# Mutations in an antibody Fv designed against a Bacillota Coat F domain-containing protein

Target sequence: MTLSTKDLNYLKDEMSWELLAFKKCHHYAQQCQDTQVKQMIDDIGRKHQRHYEQILQYLNANNTGGTQPNMPQ

Starting Fv sequence: VH: QVQLVQSGAEVKKPGASVKVSCKASGYTRNNQQFNWVRQAPGQGLEWMGWIIPKLGLTNYAQKVQGRVTMTADTSTSTAYMDLRSLRSDDTAVYYCARTELINGVLVMRVWGQGTTVTVSS VL: DIVMTQTPLSLSVTPGQPASISCKSSQSLLDTDGNYRLYWYLQKPGQPPQLLIYKGSDRFSGVPDRFSGSGSGTDFTLKISRVEAEDVGIYYCMQDVGANATFGQGTKVEIK

Computed backbone of the complex, before any changes:
């Protein structure tokens, strides 16, 4: 019990933003014709995916009990 | 602690389809990313694509675009790879691999045992 | 796609001697976060690939320190300071900077 309810909600909210950003980047990269822009957008997207996974690892390590994974928006 | 168990070997004729399954067990998470990598006999590894089932996202390698469909069942943590219009050069061992975050990077770390698909007349 | 070229394609090494494998990419593997997205895998006979090195030089947990990765830009090297019998297999470099991940051709290492 090292994580307050308020801080838990902040982390969950941040996870949702990161996941949304990843999903949008993937969508735009799939539509991109310019290979350099596509690579840039894919790279940015992977950073958001990585941030999402970092927060999830932290939450799991802190035993937040019954925490549901964020759903895509 | 995560284990990936794949379906058994398949023998197919040219023009057919094959569907390989990959079940994750042990520690799992909702946004699992499954990669598919194949290896033709005596050849190197070839990445085919990935799926993140919970998000409904896929990314396919150009070489198999149009012939591959990756799906999953999130309730069973099982990913599927369906390869259509099989040719003899699709003969390979098909691996699934799960992406994990390790020290700030996303890495294909956990691999399934492989599924041999043989395409012959 | 980024082309990954390994040399040599085959090595026969006396036990206890060093081995060195080169991997060259058709373009820089530097990610915008300053890390190289270059990985080394070992595929032992009859087994799936296993991770050895990530970020060009970082050993994965449990990998013996006789394995070391180095390099930058487009040129990377895996070194085994003293080859042991358990090191037999095919070594692959891989990148995932581009939209599609790609592997080198593989380097078979065997004991002579």
């Amino acid at each position: 019990m090292t994580l307050s309810t308020k801080d838990l909600n902040y982390l969950k909210d941040e996870m949702s933003w990161e996941l949304l950003a990843f999903k949008k980047c993937h969508h735009y990269a799939q539509q991109c014709q310019d290979t350099q822009v596509k690579q840039m957008i894919d790279d940015i997207g992977r950073k958001h995916q990585r941030h999402y996974e970092q927060i999830l690892q932290y939450l799991n390590a802190n035993n937040t009990g019954g925490t549901q994974p964020n759903m895509p928006q | 602690q995560v284990q990936l168990v794949q379906s058994g070997a398949e023998v197919k004729k040219p023009g057919a389809s094959v569907k390989v399954s990959c079940k994750a067990s042990g520690y799992t998470r909702n946004n699992q990313q499954f990669n598919w990598v194949r290896q033709a006999p005596g050849q190197g590894l070839e990445w085919m694509g990935w799926i993140i089932p919970k998000l409904g996202l896929t990314n396919y390698a150009q070489k198999v675009q149009g012939r591959v469909t990756m799906t999953a069942d999130t309730s069973t943590s099982t990913a599927y790879m369906d390869l259509r219009s099989l040719r003899s050069d699709d003969t390979a061992v098909y691996y699934c691999a799960r992406t994990e975050l390790i020290n700030g990077v996303l890495v294909m770390r956990v691999w399934g045992q492989g599924t041999t698909v043989t395409v012959s007349s | 796609d980024i082309v990954m070229t390994q040399t040599p394609l085959s090595l026969s090494v006396t036990p206890g001697q060093p081995a060195s494998i080169s991997c060259k990419s058709s373009q820089s593997l530097l990610d915008t976060d300053g890390n190289y997205r270059l990985y080394w895998y070992l595929q032992k006979p009859g087994q799936p690939p296993q991770l050895l090195i990530y970020k060009g030089s970082d050993r994965f947990s449990g990998v013996p320190d006789r394995f070391s990765g180095s390099g930058s830009g487009t040129d990377f090297t895996l070194k085994i300071s003293r080859v042991e019998a358990e090191d037999v297999g095919i070594y692959y470099c891989m990148q995932d900077v581009g939209a599609n991940a790609t592997f080198g051709q593989g380097t078979k290492v065997e004991i002579k």

The modelled site on the Coat F domain-containing protein was a helical surface. Heavy CDR2 covered target Leu19, Phe22, Lys23 and His26, heavy CDR3 lay against target Gln49, Arg50, Glu53, Gln54 and Gln57, and heavy CDR1 extended to target Asn60. The light chain faced a charged patch around target Asp43, Arg46 and Lys47. Residues are numbered sequentially along each chain, not by an antibody convention.

All structures and binding effects described here were computed, not measured. Each candidate was made from the running best, initially the starting design, and its mutations were carried forward only if predicted binding improved.

## 1. Heavy Thr58 to Pro, light Arg37 to His, light Gly98 to Pro

Evaluating heavy Thr58 to Pro with light Arg37 to His and light Gly98 to Pro suggested poorer predicted binding. Heavy Pro58 kept the backbone hydrogen bond to target His26, and light His37 packed against target Arg50, replacing a close approach of like charges. Light Asp96 gained a salt bridge to target Arg46, but it and light Val97 lost their backbone hydrogen bonds to that residue, perhaps because proline constrained the loop. Heavy Tyr27 also lost its bond to target Asn60.

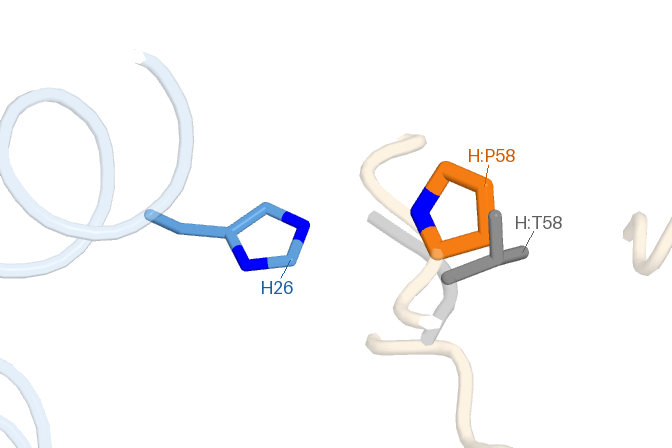
Heavy Thr58 to Pro beside target His26, with the old side chain in gray, the new one in orange and the target in blue. Throughout, dashed lines are the polar contacts of just the one model drawn; the description keeps to bonds found in a majority of the models.

## 2. Heavy Arg29 to Asp, Leu55 to Phe and Leu101 to Tyr

For the variant combining heavy Arg29 to Asp, Leu55 to Phe and Leu101 to Tyr, binding was expected to be weaker than the running best's. Heavy Arg29 had formed a salt bridge with target Glu53, which aspartate might repel, and both leucines had packed against the target's helices. The complex could not be modelled reliably, and no single mutation could be blamed.

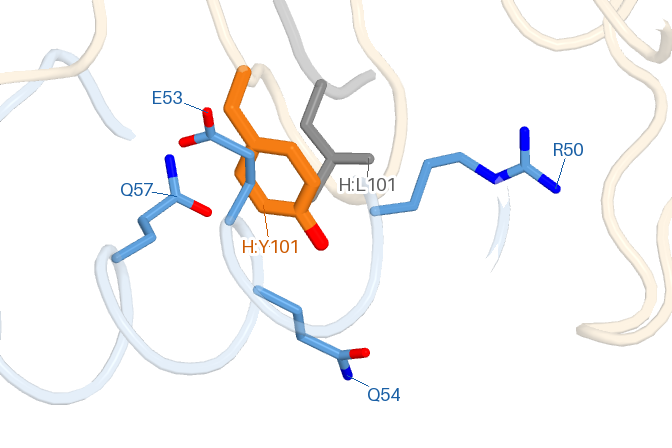
Heavy Leu101 to Tyr with target Arg50, Glu53, Gln54 and Gln57.

## 3. Heavy Gln33 to His, heavy Lys54 to Leu, light Arg37 to Lys

In the presence of heavy Gln33 to His, heavy Lys54 to Leu and light Arg37 to Lys, computed binding appeared greatly diminished. Heavy Gln33 had hydrogen-bonded to target Gln49, whereas heavy Lys54 had made no consistent contact. Lysine at light position 37 preserved a positive charge that had sat near target Arg46 and Arg50. The new contacts were uncertain.

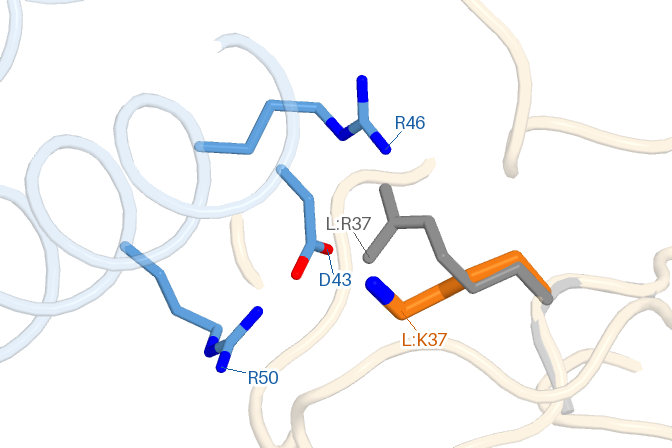
Light Arg37 to Lys, overlaid on the earlier pose, with target Asp43, Arg46 and Arg50.

## 4. Heavy Leu55 to Asp

Once heavy Leu55 to Asp was introduced, the Fv became a much weaker predicted binder. The leucine had rested on target Leu19 and Phe22. No dependable structure emerged, but placing a carboxylate against these nonpolar residues would probably cost hydration without supplying a partner for the charge.

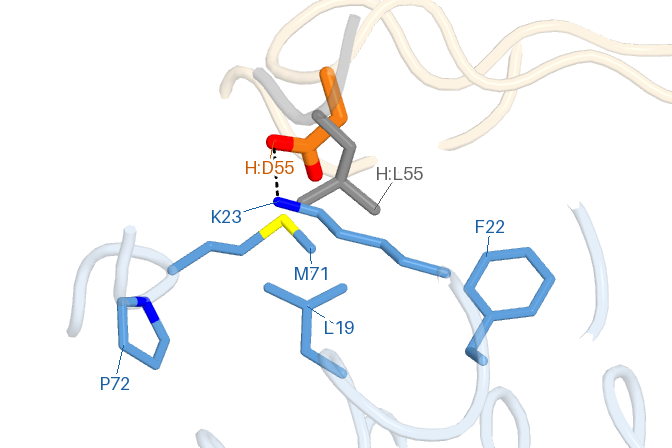
Heavy Leu55 to Asp with target Leu19, Phe22 and Lys23.

## 5. Heavy Leu55 to Thr

Heavy Leu55 to Thr was predicted to destabilize binding, and the variant's position on the target was unresolved. Threonine is uncharged but shorter and more polar than leucine. Together with the aspartate result, this suggested that target Leu19 and Phe22 favored substantial hydrophobic cover.

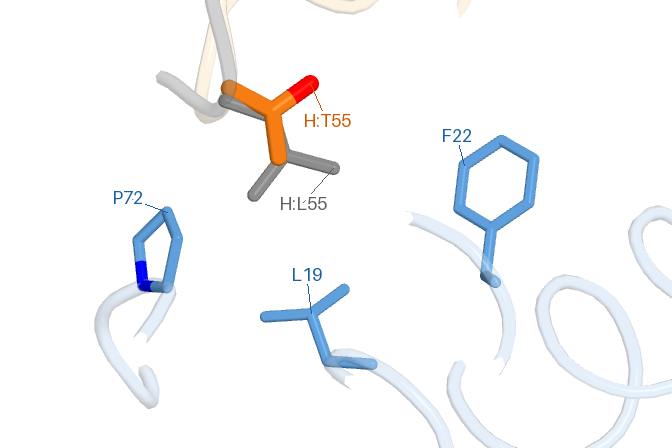
Heavy Leu55 to Thr, overlaid on the earlier pose, with target Leu19, Phe22 and Pro72.

## 6. Heavy Leu57 to Thr

Assessment of heavy Leu57 to Thr pointed to far poorer modelled binding. The leucine had lain across target Phe22, Lys23 and His26. Threonine probably lacked the reach and nonpolar surface to span them, although no trustworthy pose was available to confirm this.

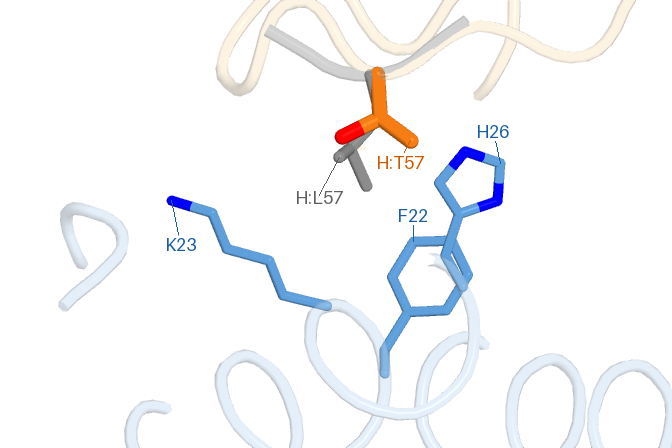
Heavy Leu57 to Thr, overlaid on the earlier pose, with target Phe22, Lys23 and His26.

## 7. Heavy Tyr27 to Met

For the heavy Tyr27 to Met variant, expected binding was about on par with the running best's. The hydrogen bond to target Asn60 disappeared without replacement, and heavy Leu106 lost its packing against target Glu53. Neither contact seemed decisive here, and tyrosine was retained.

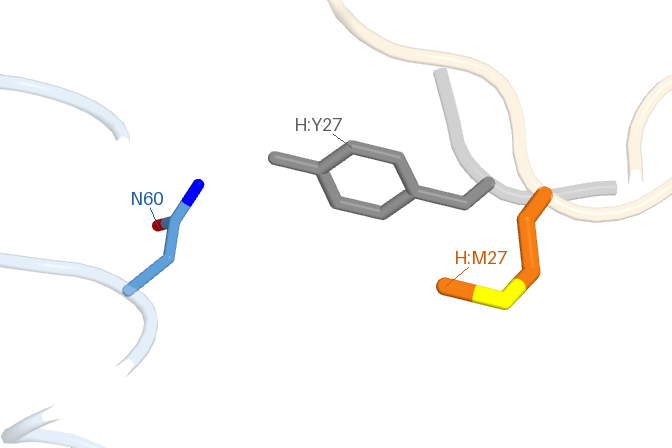
Heavy Tyr27 to Met with target Asn60.

## 8. Heavy Gln33 to His

With heavy Gln33 to His alone, predicted binding appeared sharply diminished. The geometry was uncertain, but the rigid ring may have been unable to reproduce glutamine's hydrogen bond to target Gln49. This mutation could have sufficed to explain candidate 3, though that did not show its two companions to be harmless.

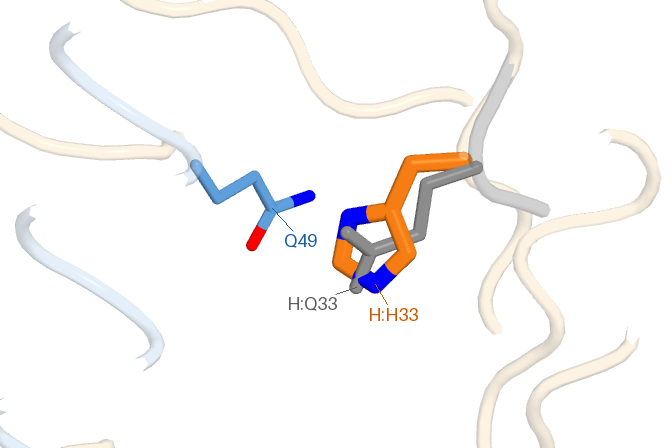
Heavy Gln33 to His, overlaid on the earlier pose, with target Gln49.

## 9. Light Gly98 to Phe

After light Gly98 to Phe was introduced, the Fv was predicted to bind more weakly. Glycine had only grazed target Gln39 and Arg46. A bulky nonpolar ring may have suited these polar surroundings poorly, but the variant could not be placed with confidence.

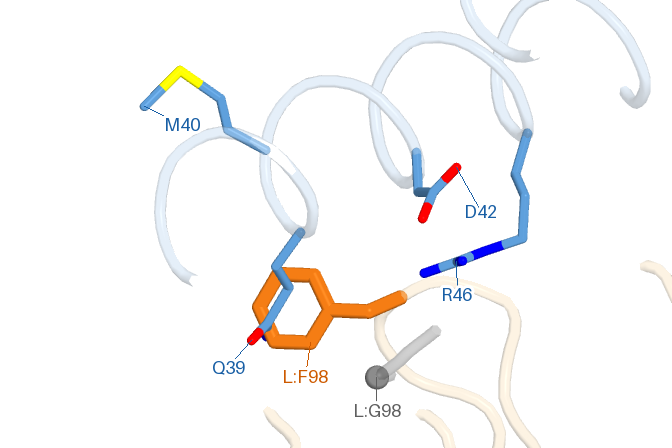
Light Gly98 to Phe, overlaid on the earlier pose, with target Gln39, Met40, Asp42 and Arg46.

## 10. Light Gly98 to Asp

For light Gly98 to Asp, the computed effect on binding was destabilizing. Polarity alone was therefore insufficient at this position. Target Asp42 and Asp43 might have repelled the added charge despite nearby target Arg46, an inference made without a reliable structure.

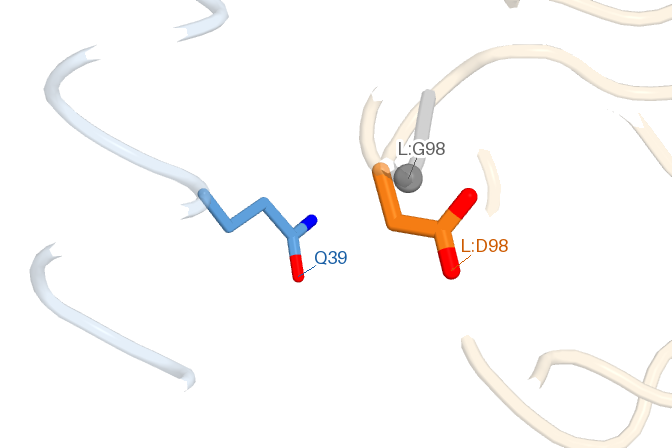
Light Gly98 to Asp, overlaid on the earlier pose, with target Gln39.

## 11. Heavy Tyr27 to Gln

Evaluating heavy Tyr27 to Gln suggested essentially unchanged predicted binding. Like methionine, glutamine made no persistent target contact, and heavy Arg29 ceased packing against target Leu56. The bond to target Asn60 again looked dispensable, and the starting design remained the running best.

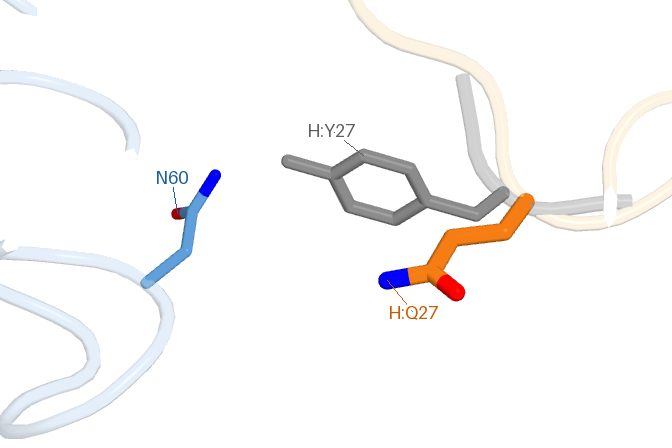
Heavy Tyr27 to Gln with target Asn60.

## 12. Heavy Ile52 to Gln, light Asp31 to Tyr, light Val97 to Thr

For the variant carrying heavy Ile52 to Gln, light Asp31 to Tyr and light Val97 to Thr, binding was expected to be far weaker. Heavy Ile52 had packed against target Phe22, light Asp31 had paired with target Lys47, and the backbone of light Val97 had bonded to target Arg46. Reduced hydrophobic cover or the missing salt bridge could have contributed, but the new interface was not resolved.

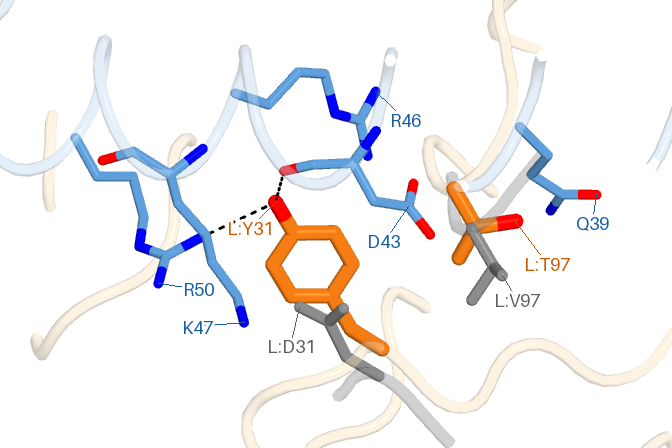
Light Asp31 to Tyr and light Val97 to Thr with target Gln39, Asp43, Arg46, Lys47 and Arg50.

## 13. Heavy Asn30 to Thr

In the presence of heavy Asn30 to Thr, modelled binding appeared largely unaffected. Asparagine had merely brushed target Pro69, and threonine found no stable partner. Neighboring heavy Asn31 lost its hydrogen bond to target Tyr52 at little apparent cost. The mutation was not kept.

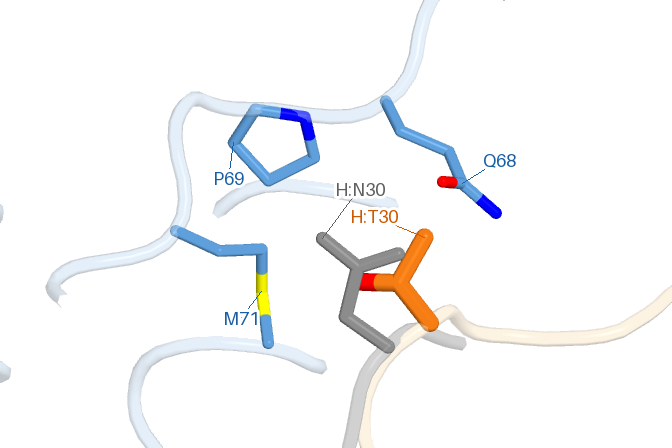
Heavy Asn30 to Thr with target Gln68, Pro69 and Met71.

## 14. Heavy Arg29 to Gly, light Asp31 to Ala, light Gly98 to Asp

Once heavy Arg29 to Gly, light Asp31 to Ala and light Gly98 to Asp were introduced, the Fv became a weaker predicted binder. The first two removed side chains that had formed salt bridges with target Glu53 and Lys47, respectively. Because the third was already unfavorable alone and the pose was uncertain, the value of those bridges remained open.

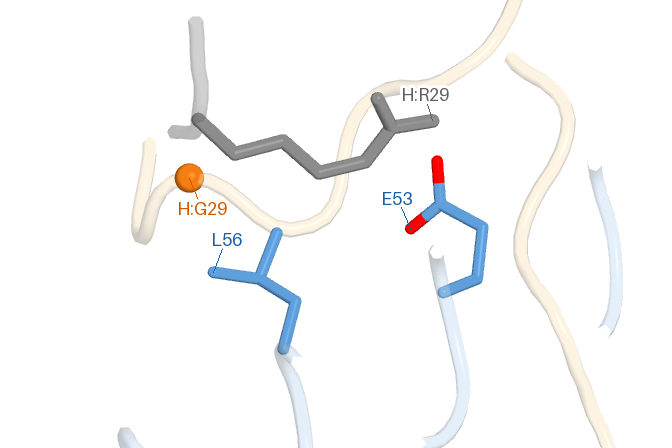
Heavy Arg29 to Gly, overlaid on the earlier pose, with target Glu53 and Leu56.

## 15. Heavy Leu106 to Phe

Heavy Leu106 to Phe was computed to stabilize binding, and this candidate became the running best. Phenylalanine packed against target Gln49, Arg50 and Glu53, as leucine had, and its broad ring may have covered their aliphatic portions more fully. Elsewhere, heavy Thr58 gained a backbone hydrogen bond to target Gln30, while bonds from heavy Tyr27 to target Asn60 and from light Thr32 to target Asp43 were lost.

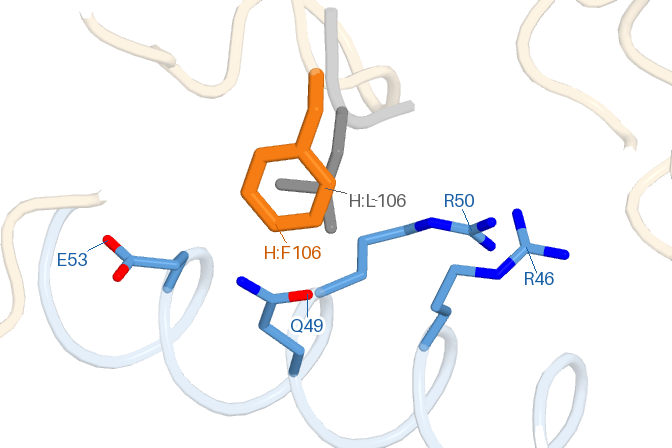
Heavy Leu106 to Phe with target Arg46, Gln49, Arg50 and Glu53.

## 16. Light Gly98 to His

Assessment of light Gly98 to His suggested better predicted binding, and it was carried forward alongside heavy Phe106. Where glycine had scarcely reached the target, histidine packed against and hydrogen-bonded to target Gln39 and Asp43, with a backbone bond to target Arg46. Light Asp96 gained a salt bridge to target Arg46, while light Asp31 lost its bridge to target Lys47. Histidine plausibly supplied hydrogen bonding that phenylalanine could not, without aspartate's negative charge, although those two were tested before heavy Phe106 was present.

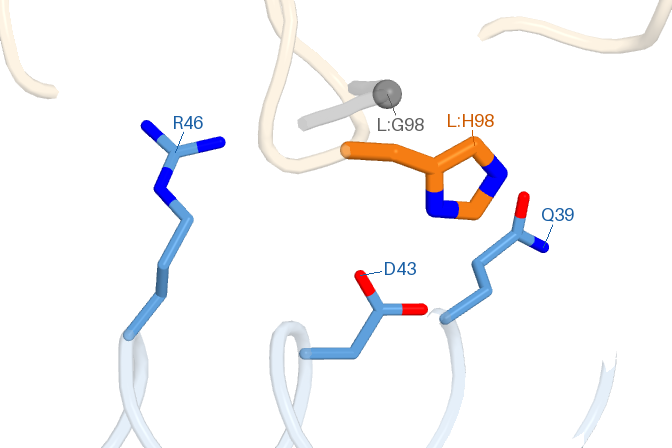
Light Gly98 to His with target Gln39, Asp43 and Arg46.

## 17. Heavy Ile52 to Tyr, heavy Gly104 to Asp, light Ala99 to Met

For the variant with heavy Ile52 to Tyr, heavy Gly104 to Asp and light Ala99 to Met, binding was expected to be stronger than the running best's, and all three were kept. Heavy Tyr52 preserved packing against target Phe22 and also reached target Gln49. Heavy Asp104 hydrogen-bonded to target Gln54, which glycine had hardly contacted, and light Met99 extended alanine's packing from target Asp42 to include Arg46.

The Fv also shifted. Heavy Lys54 and Phe106 gained packing against target Leu19 and Arg46, respectively, and light Asp33 gained a salt bridge to target Lys47. Heavy Leu101 stopped packing against target Gln57, and light His98 lost its hydrogen bonds to target Gln39 and Arg46. The larger side chains may have filled the interface better, but none could be credited individually.

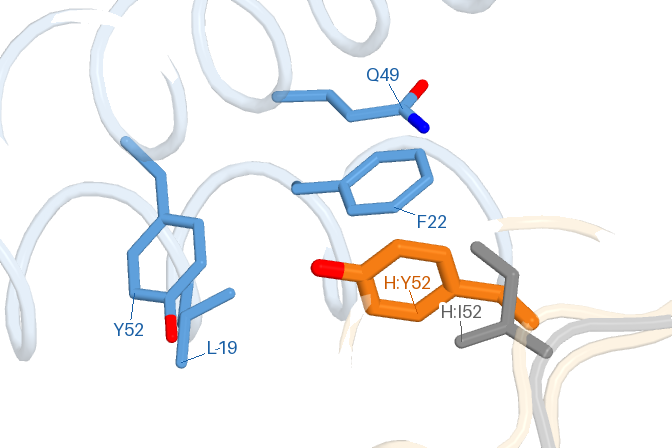
Heavy Ile52 to Tyr with target Leu19, Phe22, Gln49 and Tyr52.

## 18. Heavy Arg29 to Leu, Tyr52 to Val and Leu101 to Asp

In the presence of heavy Arg29 to Leu, Tyr52 to Val and Leu101 to Asp, computed binding appeared greatly diminished, and the candidate was discarded. Heavy Arg29 had by then only skimmed target Asn60, whereas leucine packed against target Leu56 and Asn60. Heavy Val52 kept contact with target Phe22 but lost Gln49. Heavy Asp101 formed a salt bridge with target Arg50 but gave up packing against target Glu53 and Gln54 and the backbone bond to Gln57.

Among other changes, heavy Asp104 exchanged its bond to target Gln54 for a salt bridge to target Arg50, and heavy Phe106 lost its packing against target Arg46. The new charge pairs apparently did not offset the lost contacts, although the three mutations were not tested separately.

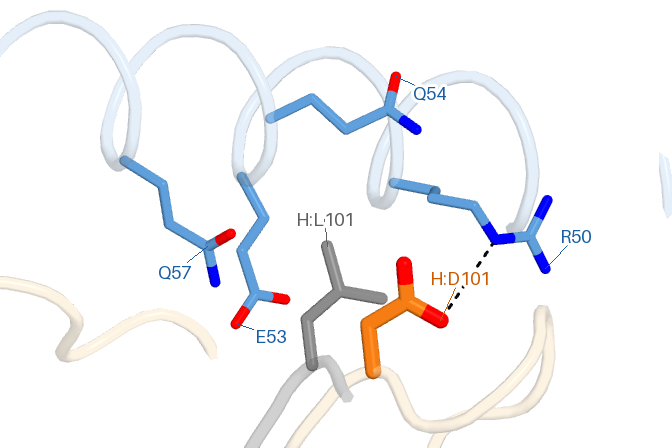
Heavy Leu101 to Asp with target Arg50, Glu53, Gln54 and Gln57.

## The final design and the target's preferences

Candidate 17 was the best overall, with a confidently modelled interface and far better predicted binding than the starting design. It carried heavy Ile52 to Tyr, Gly104 to Asp and Leu106 to Phe, together with light Gly98 to His and Ala99 to Met.

Final Fv sequence: VH: QVQLVQSGAEVKKPGASVKVSCKASGYTRNNQQFNWVRQAPGQGLEWMGWIYPKLGLTNYAQKVQGRVTMTADTSTSTAYMDLRSLRSDDTAVYYCARTELINDVFVMRVWGQGTTVTVSS VL: DIVMTQTPLSLSVTPGQPASISCKSSQSLLDTDGNYRLYWYLQKPGQPPQLLIYKGSDRFSGVPDRFSGSGSGTDFTLKISRVEAEDVGIYYCMQDVHMNATFGQGTKVEIK

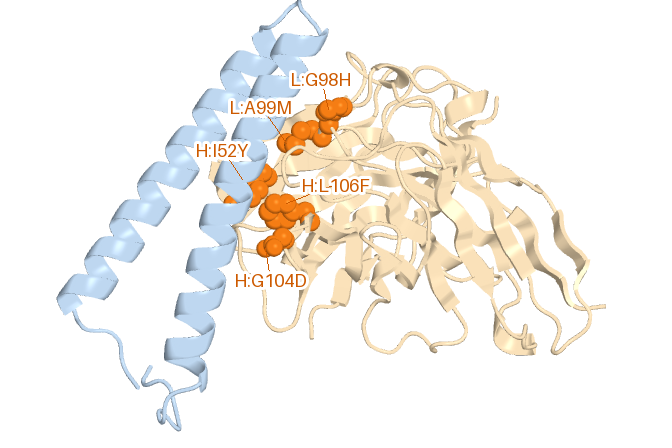
The final complex, with the target in pale blue, the Fv in pale orange and side chains that differ from the start as orange spheres.

The predictions favored hydrophobic cover around target Phe22, supplied by leucines at heavy positions 55 and 57, and glutamine at heavy position 33 to hydrogen-bond with target Gln49. Over target Gln49, Arg50 and Glu53, they preferred phenylalanine to leucine at heavy position 106. Heavy Tyr52, Leu101 and Asp104 and light Met99 also belonged to the favored interface, although their support came only from combined mutations.

On the charged patch, the predictions favored histidine at light position 98, facing target Gln39 and Asp43. In the final model, light Asp33 paired with target Lys47 and Arg50, while target Arg46 was held by a salt bridge from light Asp96 and backbone bonds from light Asp96 and Val97.

The predictions disfavored short polar residues at heavy positions 55 and 57, histidine at heavy position 33, and phenylalanine or aspartate at light position 98. More tentatively, they argued against trading broad packing for additional salt bridges. Heavy positions 27 and 30 tolerated the substitutions tried but offered no predicted gain.